# Nanobody mutations against a sulfurtransferase

The target is a sulfurtransferase from a Rhodospirillaceae bacterium.

Target sequence: MKSIAPAAALKLITAKTAMMIDVREADEYDYENIPGSLLQSLSFFDAELFPDLKDKTLIIMCKAGMRSAAVIKQLEEVGYSDIYNLEGGIVAWEEAKFETEGKKYEALDYQI

Starting nanobody, numbered sequentially along its chain: EVQLVESGGGLVQAGGSLRLSCVASGITISDTSLAWYRQPPGNERDWVATISRVSTFYADSVKGRFTVSRDNAKNTLYLQMNSLEPEDTATYYCWDYREEIWGQGTLVTVSS

This is the structural model for those sequences.
């Protein structure tokens, strides 16, 4: 299974040469997510119903890397090969001080 | 408090069958994705199977022999293991992807 560090992933998504897929639950995504990421929760994931993105570079992410690994294993079985696990998930992304968005920042604005 | 408790491990001859149970408390298993992992003696934990709300999927080494399932009324995850081989000898763990917790494990020993 291939993986990618947050800094390298940021370069690819900023250049629009990779798509980031968030496999966490909707409430986790709504609270805090990586800008531009697409939600495809593991709990509802079915590789037969997943959009055909075999011509794209995919970065799959979750909180810390385990849910994304489970999704990647399914996608590899149906022919995905240009697919990466985000090392350390959104936790590592935040530790690198990279941008996130969501209701987390609305709660801070509530006090102003 | 969230807890996962595995049981049903033991000694079994090659070609035999065994059913493992993982009883959850503090979570509702129908609302999350769950997995079985195994740790052979002296090795790292290897993924075995995942069950989501809508699908199941398996490591290649266990496909056709193992079946993951859940009983929502008992809040219990199962692993039915058939056609057991000595290479299946390991401590088996259940995992909750949302809370990111492990059970204590149950030992399965397959003799030739």
């Amino acid at each position: 299974m291939k993986s990618i560090a947050p800094a390298a992933a940021l370069k690819l998504i900023t250049a629009k040469t990779a798509m980031m897929i968030d496999v966490r639950e909707a409430d986790e995504y709504d609270y805090e997510n990586i800008p531009g990421s697409l939600l495809q929760s593991l709990s509802f994931f079915d590789a037969e119903l997943f959009p055909d993105l075999k011509d794209k570079t995919l970065i799959i992410m979750c909180k810390a890397g385990m849910r994304s690994a489970a999704v990647i294993k399914q996608l590899e079985e149906v022919g995905y090969s240009d697919i990466y696990n985000l090392e350390g998930g959104i936790v590592a992304w935040e530790e690198a001080k990279f941008e996130t968005e969501g209701k987390k920042y609305e709660a801070l604005d509530y006090q102003i | 408090e969230v807890q996962l408790v595995e049981s049903g491990g033991g000694l079994v001859q090659a070609g035999g069958s065994l059913r493992l149970s993982c009883v959850a408390s503090g979570i509702t298993i129908s609302d999350t994705s769950l997995a079985w992992y195994r740790q052979p003696p002296g090795n790292e934990r290897d993924w075995v199977a995942t069950i989501s709300r809508v699908s199941t999927f398996y490591a290649d080494s266990v496909k056709g022999r193992f079946t993951v399932s859940r009983d929502n009324a008992k809040n219990t995850l199962y692993l039915q293991m058939n056609s057991l081989e000595p290479e299946d000898t390991a401590t088996y763990y259940c995992w909750d992807y949302r809370e990111e917790i492990w059970g204590q494990g149950t030992l399965v020993t397959v003799s030739s």

All structures and binding outcomes here are computed predictions, with no affinity measurements behind them.

## R98Y

The nanobody's Arg98, in CDR3, forms a salt bridge with target Asp27 and rests against Glu28. How would you describe the predicted impact of R98Y on binding?

Prediction: Negative, most likely. The variant has no reliable pose, but losing a positive charge beside two acidic residues is a plausible cost. The starting sequence remains the working design.

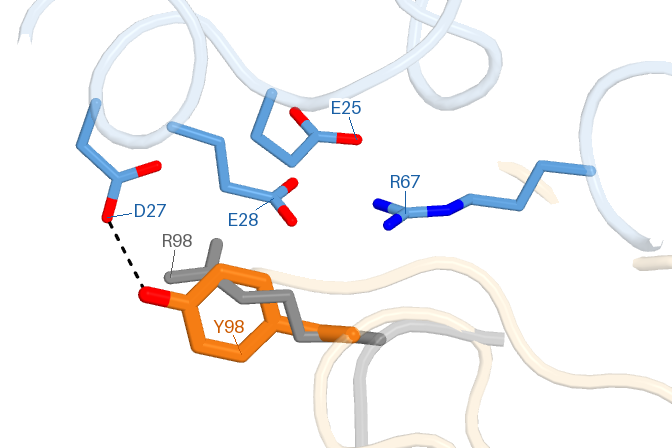
R98Y beside Asp27 and Glu28, with the old side chain gray, the new one orange and target residues blue. The close-ups each come from a single predicted structure, whose polar contacts are dashed; the text counts only contacts that most of the models share.

## S52H

Ser52, in CDR2, lies against target Ser43. I'm tempted to drop S52H from the panel. Would that mean missing a better predicted binder?

Prediction: No, drop it; modelled binding declines. Its placement is uncertain, though a histidine ring may be too bulky so close to the target loop.

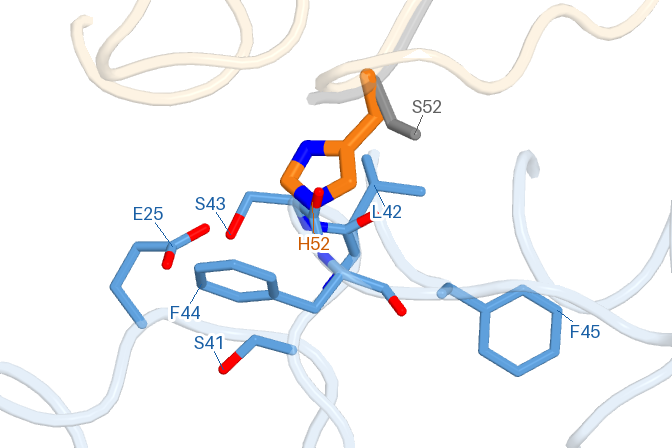
S52H, laid onto the earlier design's pose, near target Leu42, Ser43 and Phe45.

## V54I

Val54, in CDR2, touches target Phe44. True or false: V54I strengthens computed binding.

Prediction: True, it improves. Isoleucine keeps the same partner, and its extra carbon probably covers more of the aromatic ring. Ile54 joins the working design.

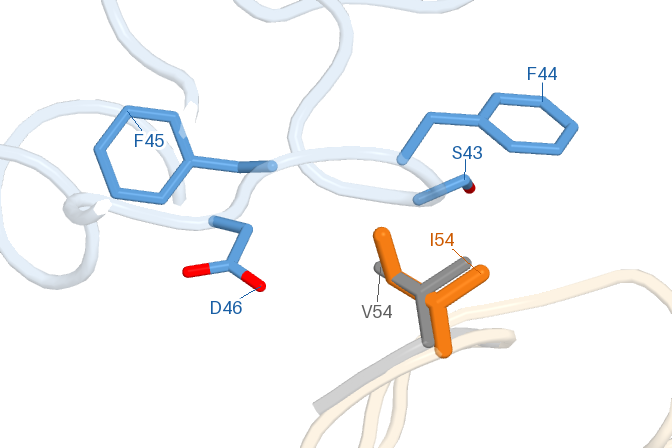
V54I beside target Phe44 and Phe45.

## R53W

Arg53, in CDR2, makes a backbone-to-backbone hydrogen bond with target Ser43 and contacts both Ser43 and Phe44. How does the R53W variant compare with the working design in predicted affinity?

Prediction: It falls far short. No dependable pose emerges. The broad, rigid indole may fit poorly where the two backbones meet, so Arg53 stays.

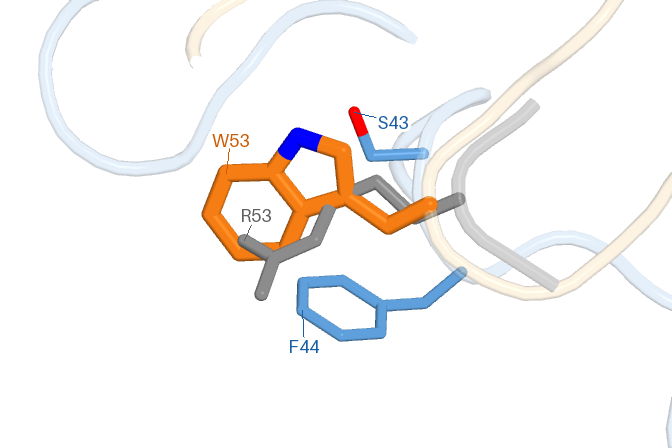
R53W beside target Ser43 and Phe44.

## F57L

Phe57, in CDR2, sits against target Leu42 and Gln74. Say whether F57L raises modelled binding.

Prediction: It doesn't; it lowers it sharply, and the variant is discarded. The complex cannot be placed with confidence. Leucine is still hydrophobic, but may lack the reach and flat face needed to span the target's loop and helix.

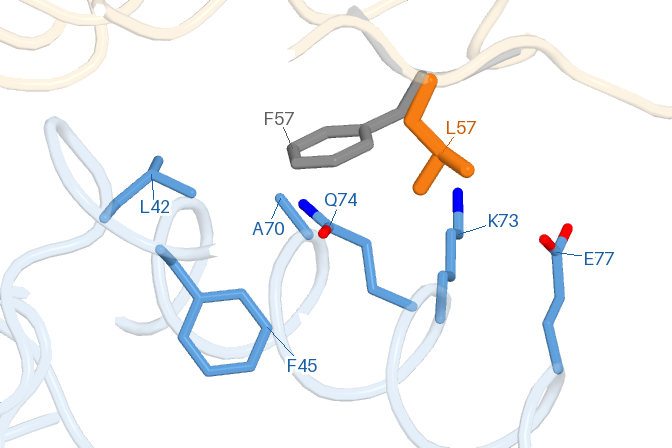
F57L near target Leu42, Phe45 and Gln74.

## S52N

The nanobody's Ser52 contacts only target Ser43. What impact is S52N expected to have on binding?

Prediction: Strongly positive, most likely. Asn52 keeps that contact and hydrogen-bonds to the backbone of target Leu42 and Phe45, while the nanobody's Phe57 gains a contact with Phe45. A compact amide can both donate and accept hydrogen bonds, which probably lets it grip the loop from either side of Ser43. Asn52 enters the working design.

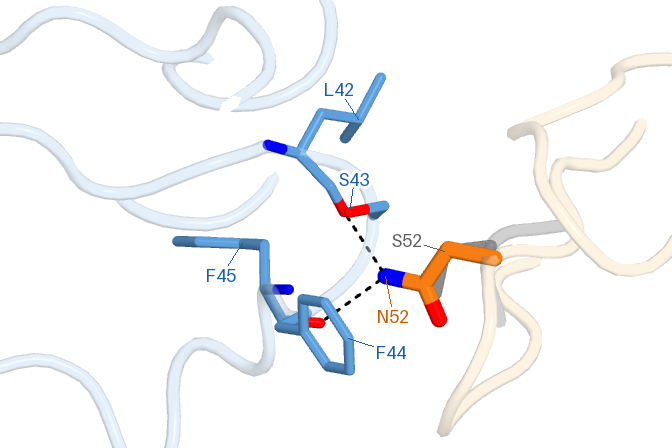
S52N against the target loop from Leu42 to Phe45.

## S55K

Ser55, in CDR2, now only grazes target Phe45 and Asp46. If I leave S55K off the panel, do I miss a better predicted binder?

Prediction: No, modelled binding is about the same. Lys55 reaches Asp46 and forms a salt bridge, but the cost of shedding water and restraining a flexible side chain may cancel the benefit. The working design keeps Ser55.

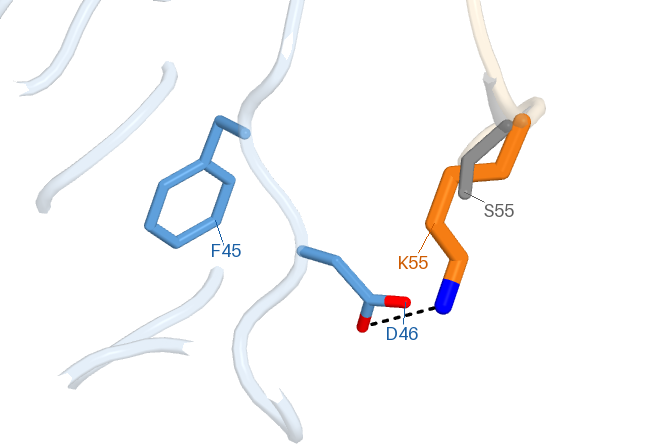
S55K beside target Phe45 and Asp46.

## R53L, F57S and Y97F

Arg53 meets target Ser43 and Phe44, and Phe57 touches Phe45 and Gln74. Tyr97, in CDR3, nestles among target Leu42, Met66, Arg67 and Ala70. True or false: R53L, F57S and Y97F together strengthen predicted binding.

Prediction: False; it gets much weaker, and the set is rejected. Leu53 and Phe97 keep their predecessors' contacts. Ser57 hydrogen-bonds to Gln74 but loses Phe45. The missing ring at 57 is a reasonable suspect given F57L, although this variant cannot separate the three mutations.

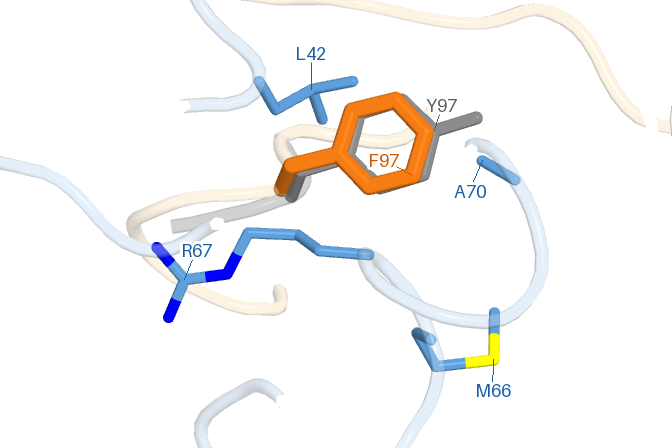
Y97F among target Leu42, Met66, Arg67 and Ala70.

## R53Y

Arg53 pairs its backbone with target Ser43 and leans on Phe44. How does R53Y compare with the working design in computed affinity?

Prediction: It falls short, so Arg53 remains. Tyr53 preserves the backbone bond and both contacts, and the nanobody's Arg98 gains a contact with target Glu25. These contacts don't explain the decline, but together with R53W it suggests that aromatic rings suit this position poorly.

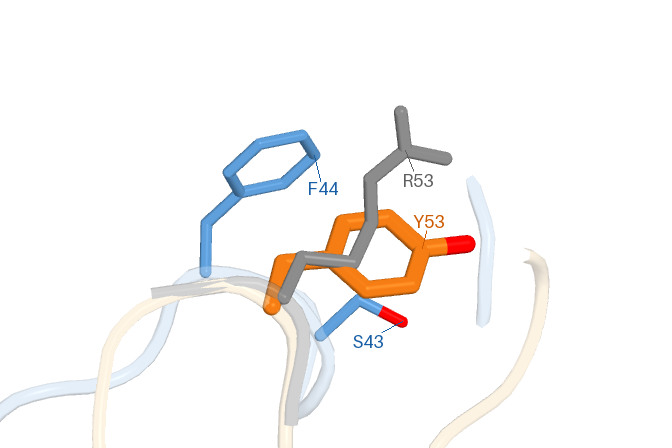
R53Y beside target Ser43 and Phe44.

## E100D

Glu100, in CDR3, just brushes the target's Lys63 and Ala64. Say whether E100D raises predicted binding.

Prediction: It doesn't; it lowers it greatly, and Glu100 stays. No trustworthy pose is found. The charge is unchanged and the side chain only one carbon shorter, so such faint contacts leave a loss this large unexplained.

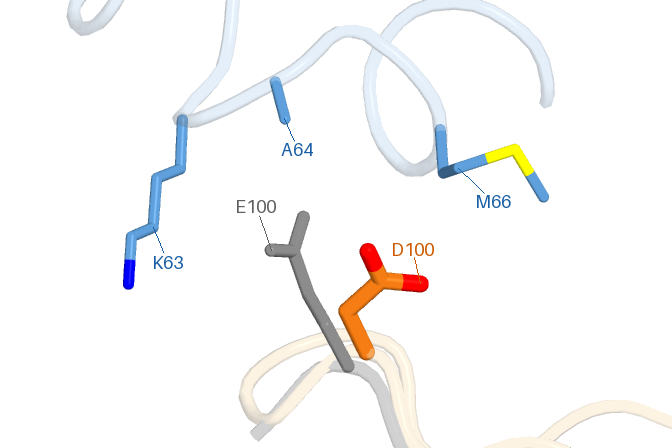
E100D near target Lys63, Ala64 and Met66.

## F57Y, Y97L and R98K

Phe57 touches target Phe45 and Gln74, Tyr97 contacts Leu42, Met66, Arg67 and Ala70, and Arg98 pairs with Asp27 beside Glu28. How would you describe the modelled impact of F57Y, Y97L and R98K together on binding?

Prediction: Strongly negative, most likely, and none is carried forward. The pose is unreliable. An added hydroxyl at 57, a lost ring at 97 or a lost guanidinium group at 98 could each contribute.

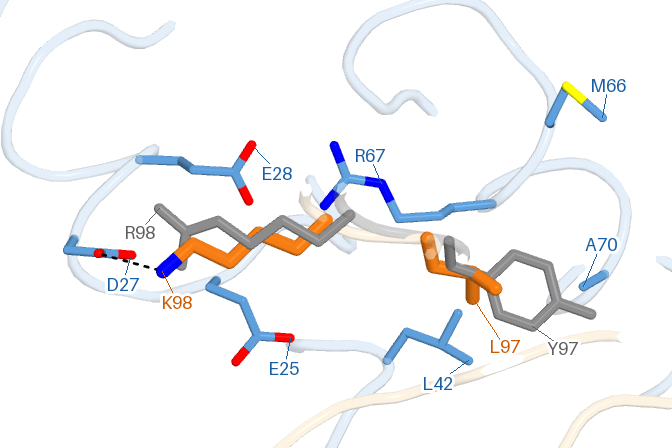
Y97L and R98K near target Asp27, Glu28, Leu42, Met66 and Arg67.

## N52L

Asn52 hydrogen-bonds to the backbone of target Leu42 and Phe45 and touches Ser43. Would dropping N52L from the panel mean missing a better predicted binder?

Prediction: No, drop it; computed binding declines steeply. Leu52 rests on Leu42 and Phe45 but cannot hydrogen-bond through its side chain. A new bond from the nanobody's Ser55 to the Phe45 backbone does not compensate. Since leucine is close to asparagine in size, the amide's polarity appears to be what matters.

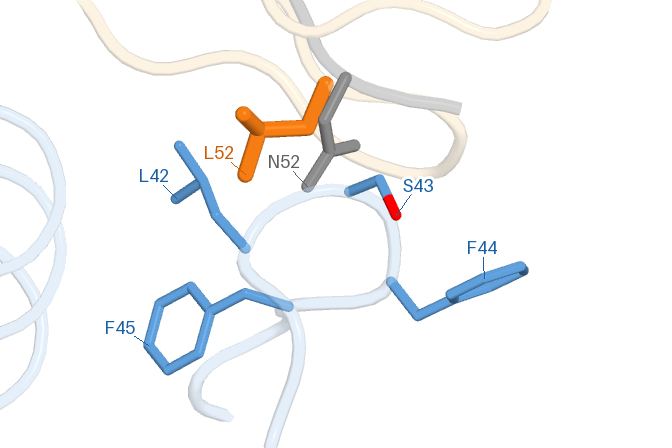
N52L against target Leu42, Ser43 and Phe45.

## S33H, I54T and S55D

Ser33, in CDR1, contacts target Leu42. Ile54 lies on Phe44 and Phe45, and Ser55 lightly touches Phe45 and Asp46. True or false: combining S33H, I54T and S55D strengthens modelled binding.

Prediction: False; it becomes far weaker, and the working design stands. Without a credible pose, the causes are guesses: His33 adds bulk, Thr54 offers the phenylalanines less hydrophobic surface, and Asp55 may repel target Asp46.

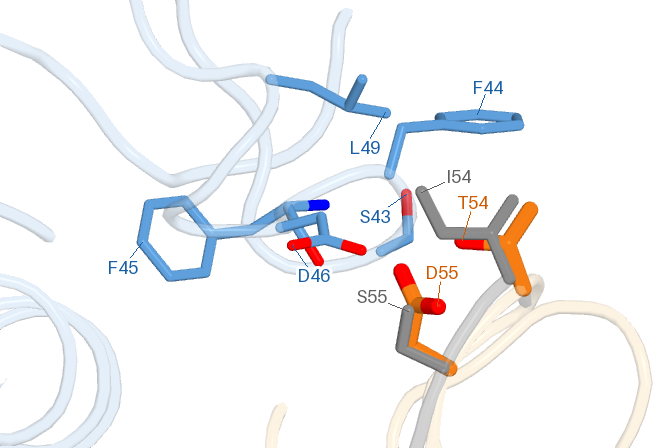
I54T and S55D, laid onto the earlier design's pose, near target Phe44, Phe45 and Asp46.

## S33P, R53L and S55K

Ser33 touches target Leu42, Arg53 meets Ser43 and Phe44, and Ser55 skims Phe45 and Asp46. How does a variant with S33P, R53L and S55K compare with the working design in predicted affinity?

Prediction: It outperforms it, and all three mutations are carried forward. Pro33 keeps the Leu42 contact, and Leu53 keeps the backbone bond and both neighbors. Lys55 forms a salt bridge with Asp46, and the nanobody's Arg98 picks up target Glu25. S55K alone made little difference, which points toward a stiffer CDR1 or better hydrophobic packing at 53, but no single mutation can be credited.

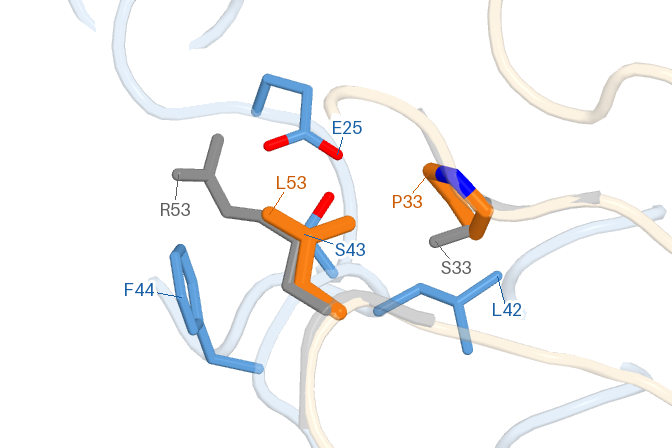
R53L and S33P near target Leu42, Ser43 and Phe44.

## N52S

In the new working design, Asn52 still bonds to the backbone of target Leu42 and Phe45 and contacts Ser43. Say whether N52S raises computed binding.

Prediction: It doesn't; it lowers it. Serine retains only the Ser43 contact and is probably too short to make those hydrogen bonds. Asn52 stays.

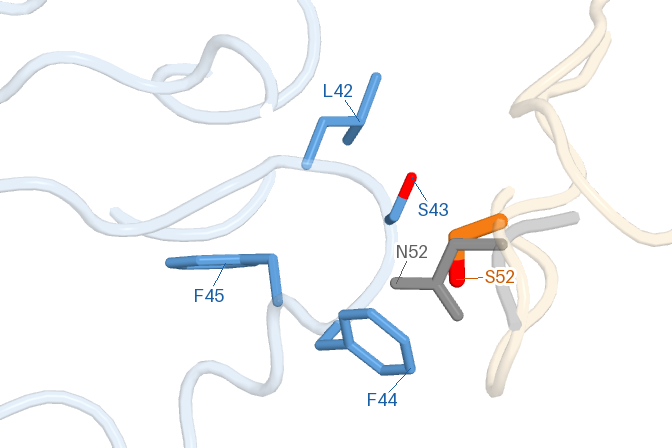
N52S beside target Leu42, Ser43 and Phe45.

## K55Q

The nanobody's Lys55 lies against target Asp46 in a salt bridge. How would you describe the expected impact of K55Q on binding?

Prediction: Negligible, most likely. Gln55 trades the salt bridge for a hydrogen bond to the backbone of target Phe45. The position seems to accept several polar arrangements, and the working design keeps Lys55.

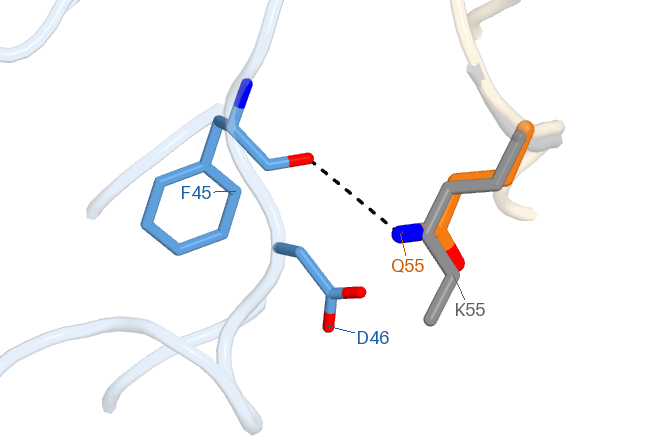
K55Q beside target Phe45 and Asp46.

## P33S, N52Y and K55H

Pro33 touches target Leu42, Asn52 bonds to the backbone of Leu42 and Phe45, and Lys55 pairs with Asp46. I'm tempted to skip the variant with P33S, N52Y and K55H. Would I miss a better predicted binder?

Prediction: No, skip it; modelled binding drops sharply, with no convincing pose. Tyr52 is a likely culprit, since every other replacement at 52 does worse than asparagine, but the other two mutations may share the blame.

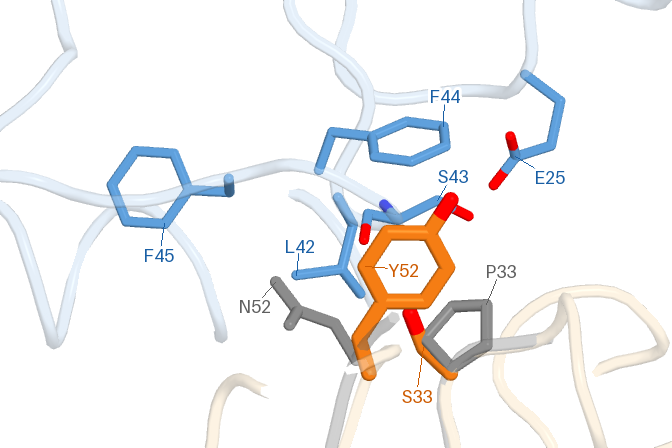
N52Y and P33S, laid onto the earlier design's pose, near target Leu42, Ser43 and Phe45.

## The final design and what the target favors

The best design carries S33P, S52N, R53L, V54I and S55K. It is predicted to bind far better than the start, with a confidently modelled interface.

Final sequence: EVQLVESGGGLVQAGGSLRLSCVASGITISDTPLAWYRQPPGNERDWVATINLIKTFYADSVKGRFTVSRDNAKNTLYLQMNSLEPEDTATYYCWDYREEIWGQGTLVTVSS

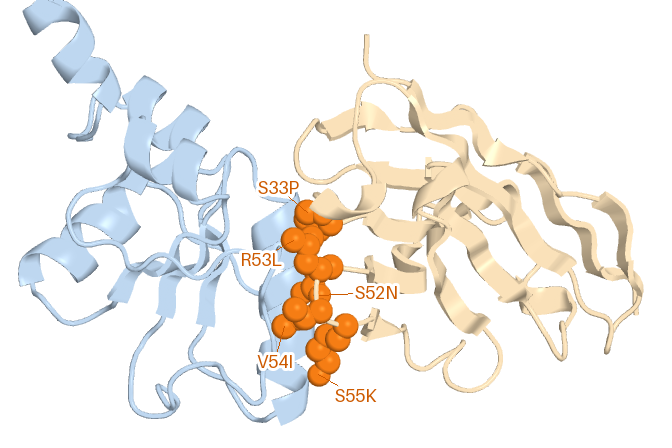
The final complex, with the target pale blue, the nanobody pale orange and the side chains that differ from the start as orange spheres.

Along the target loop from Leu42 to Asp46, the predictions favor a close fit by CDR2. The clearest preference is asparagine at nanobody position 52, hydrogen-bonding to the target backbone. Target Phe44 suits isoleucine at 54 and non-aromatic side chains at 53. Leu53 and Pro33, the latter against Leu42, are supported only as part of a combination. Serine, lysine and glutamine all appear workable at 55.

On the target's helices, the predictions favor keeping Phe57 against Gln74 and the positive Arg98 beside Asp27 and Glu28. Tyr97 also stays, against Met66, Arg67 and Ala70, though it is never changed alone. The nanobody's Tyr37, Trp95 and Trp102 surround target Met66, its Trp47 meets Lys73 and its Lys63 pairs with Glu77, but these positions are untested.

The predictions argue against bulky or nonpolar residues at 52, aromatic rings at 53, smaller side chains at 57, tyrosine at 98 and shortening Glu100 to aspartate.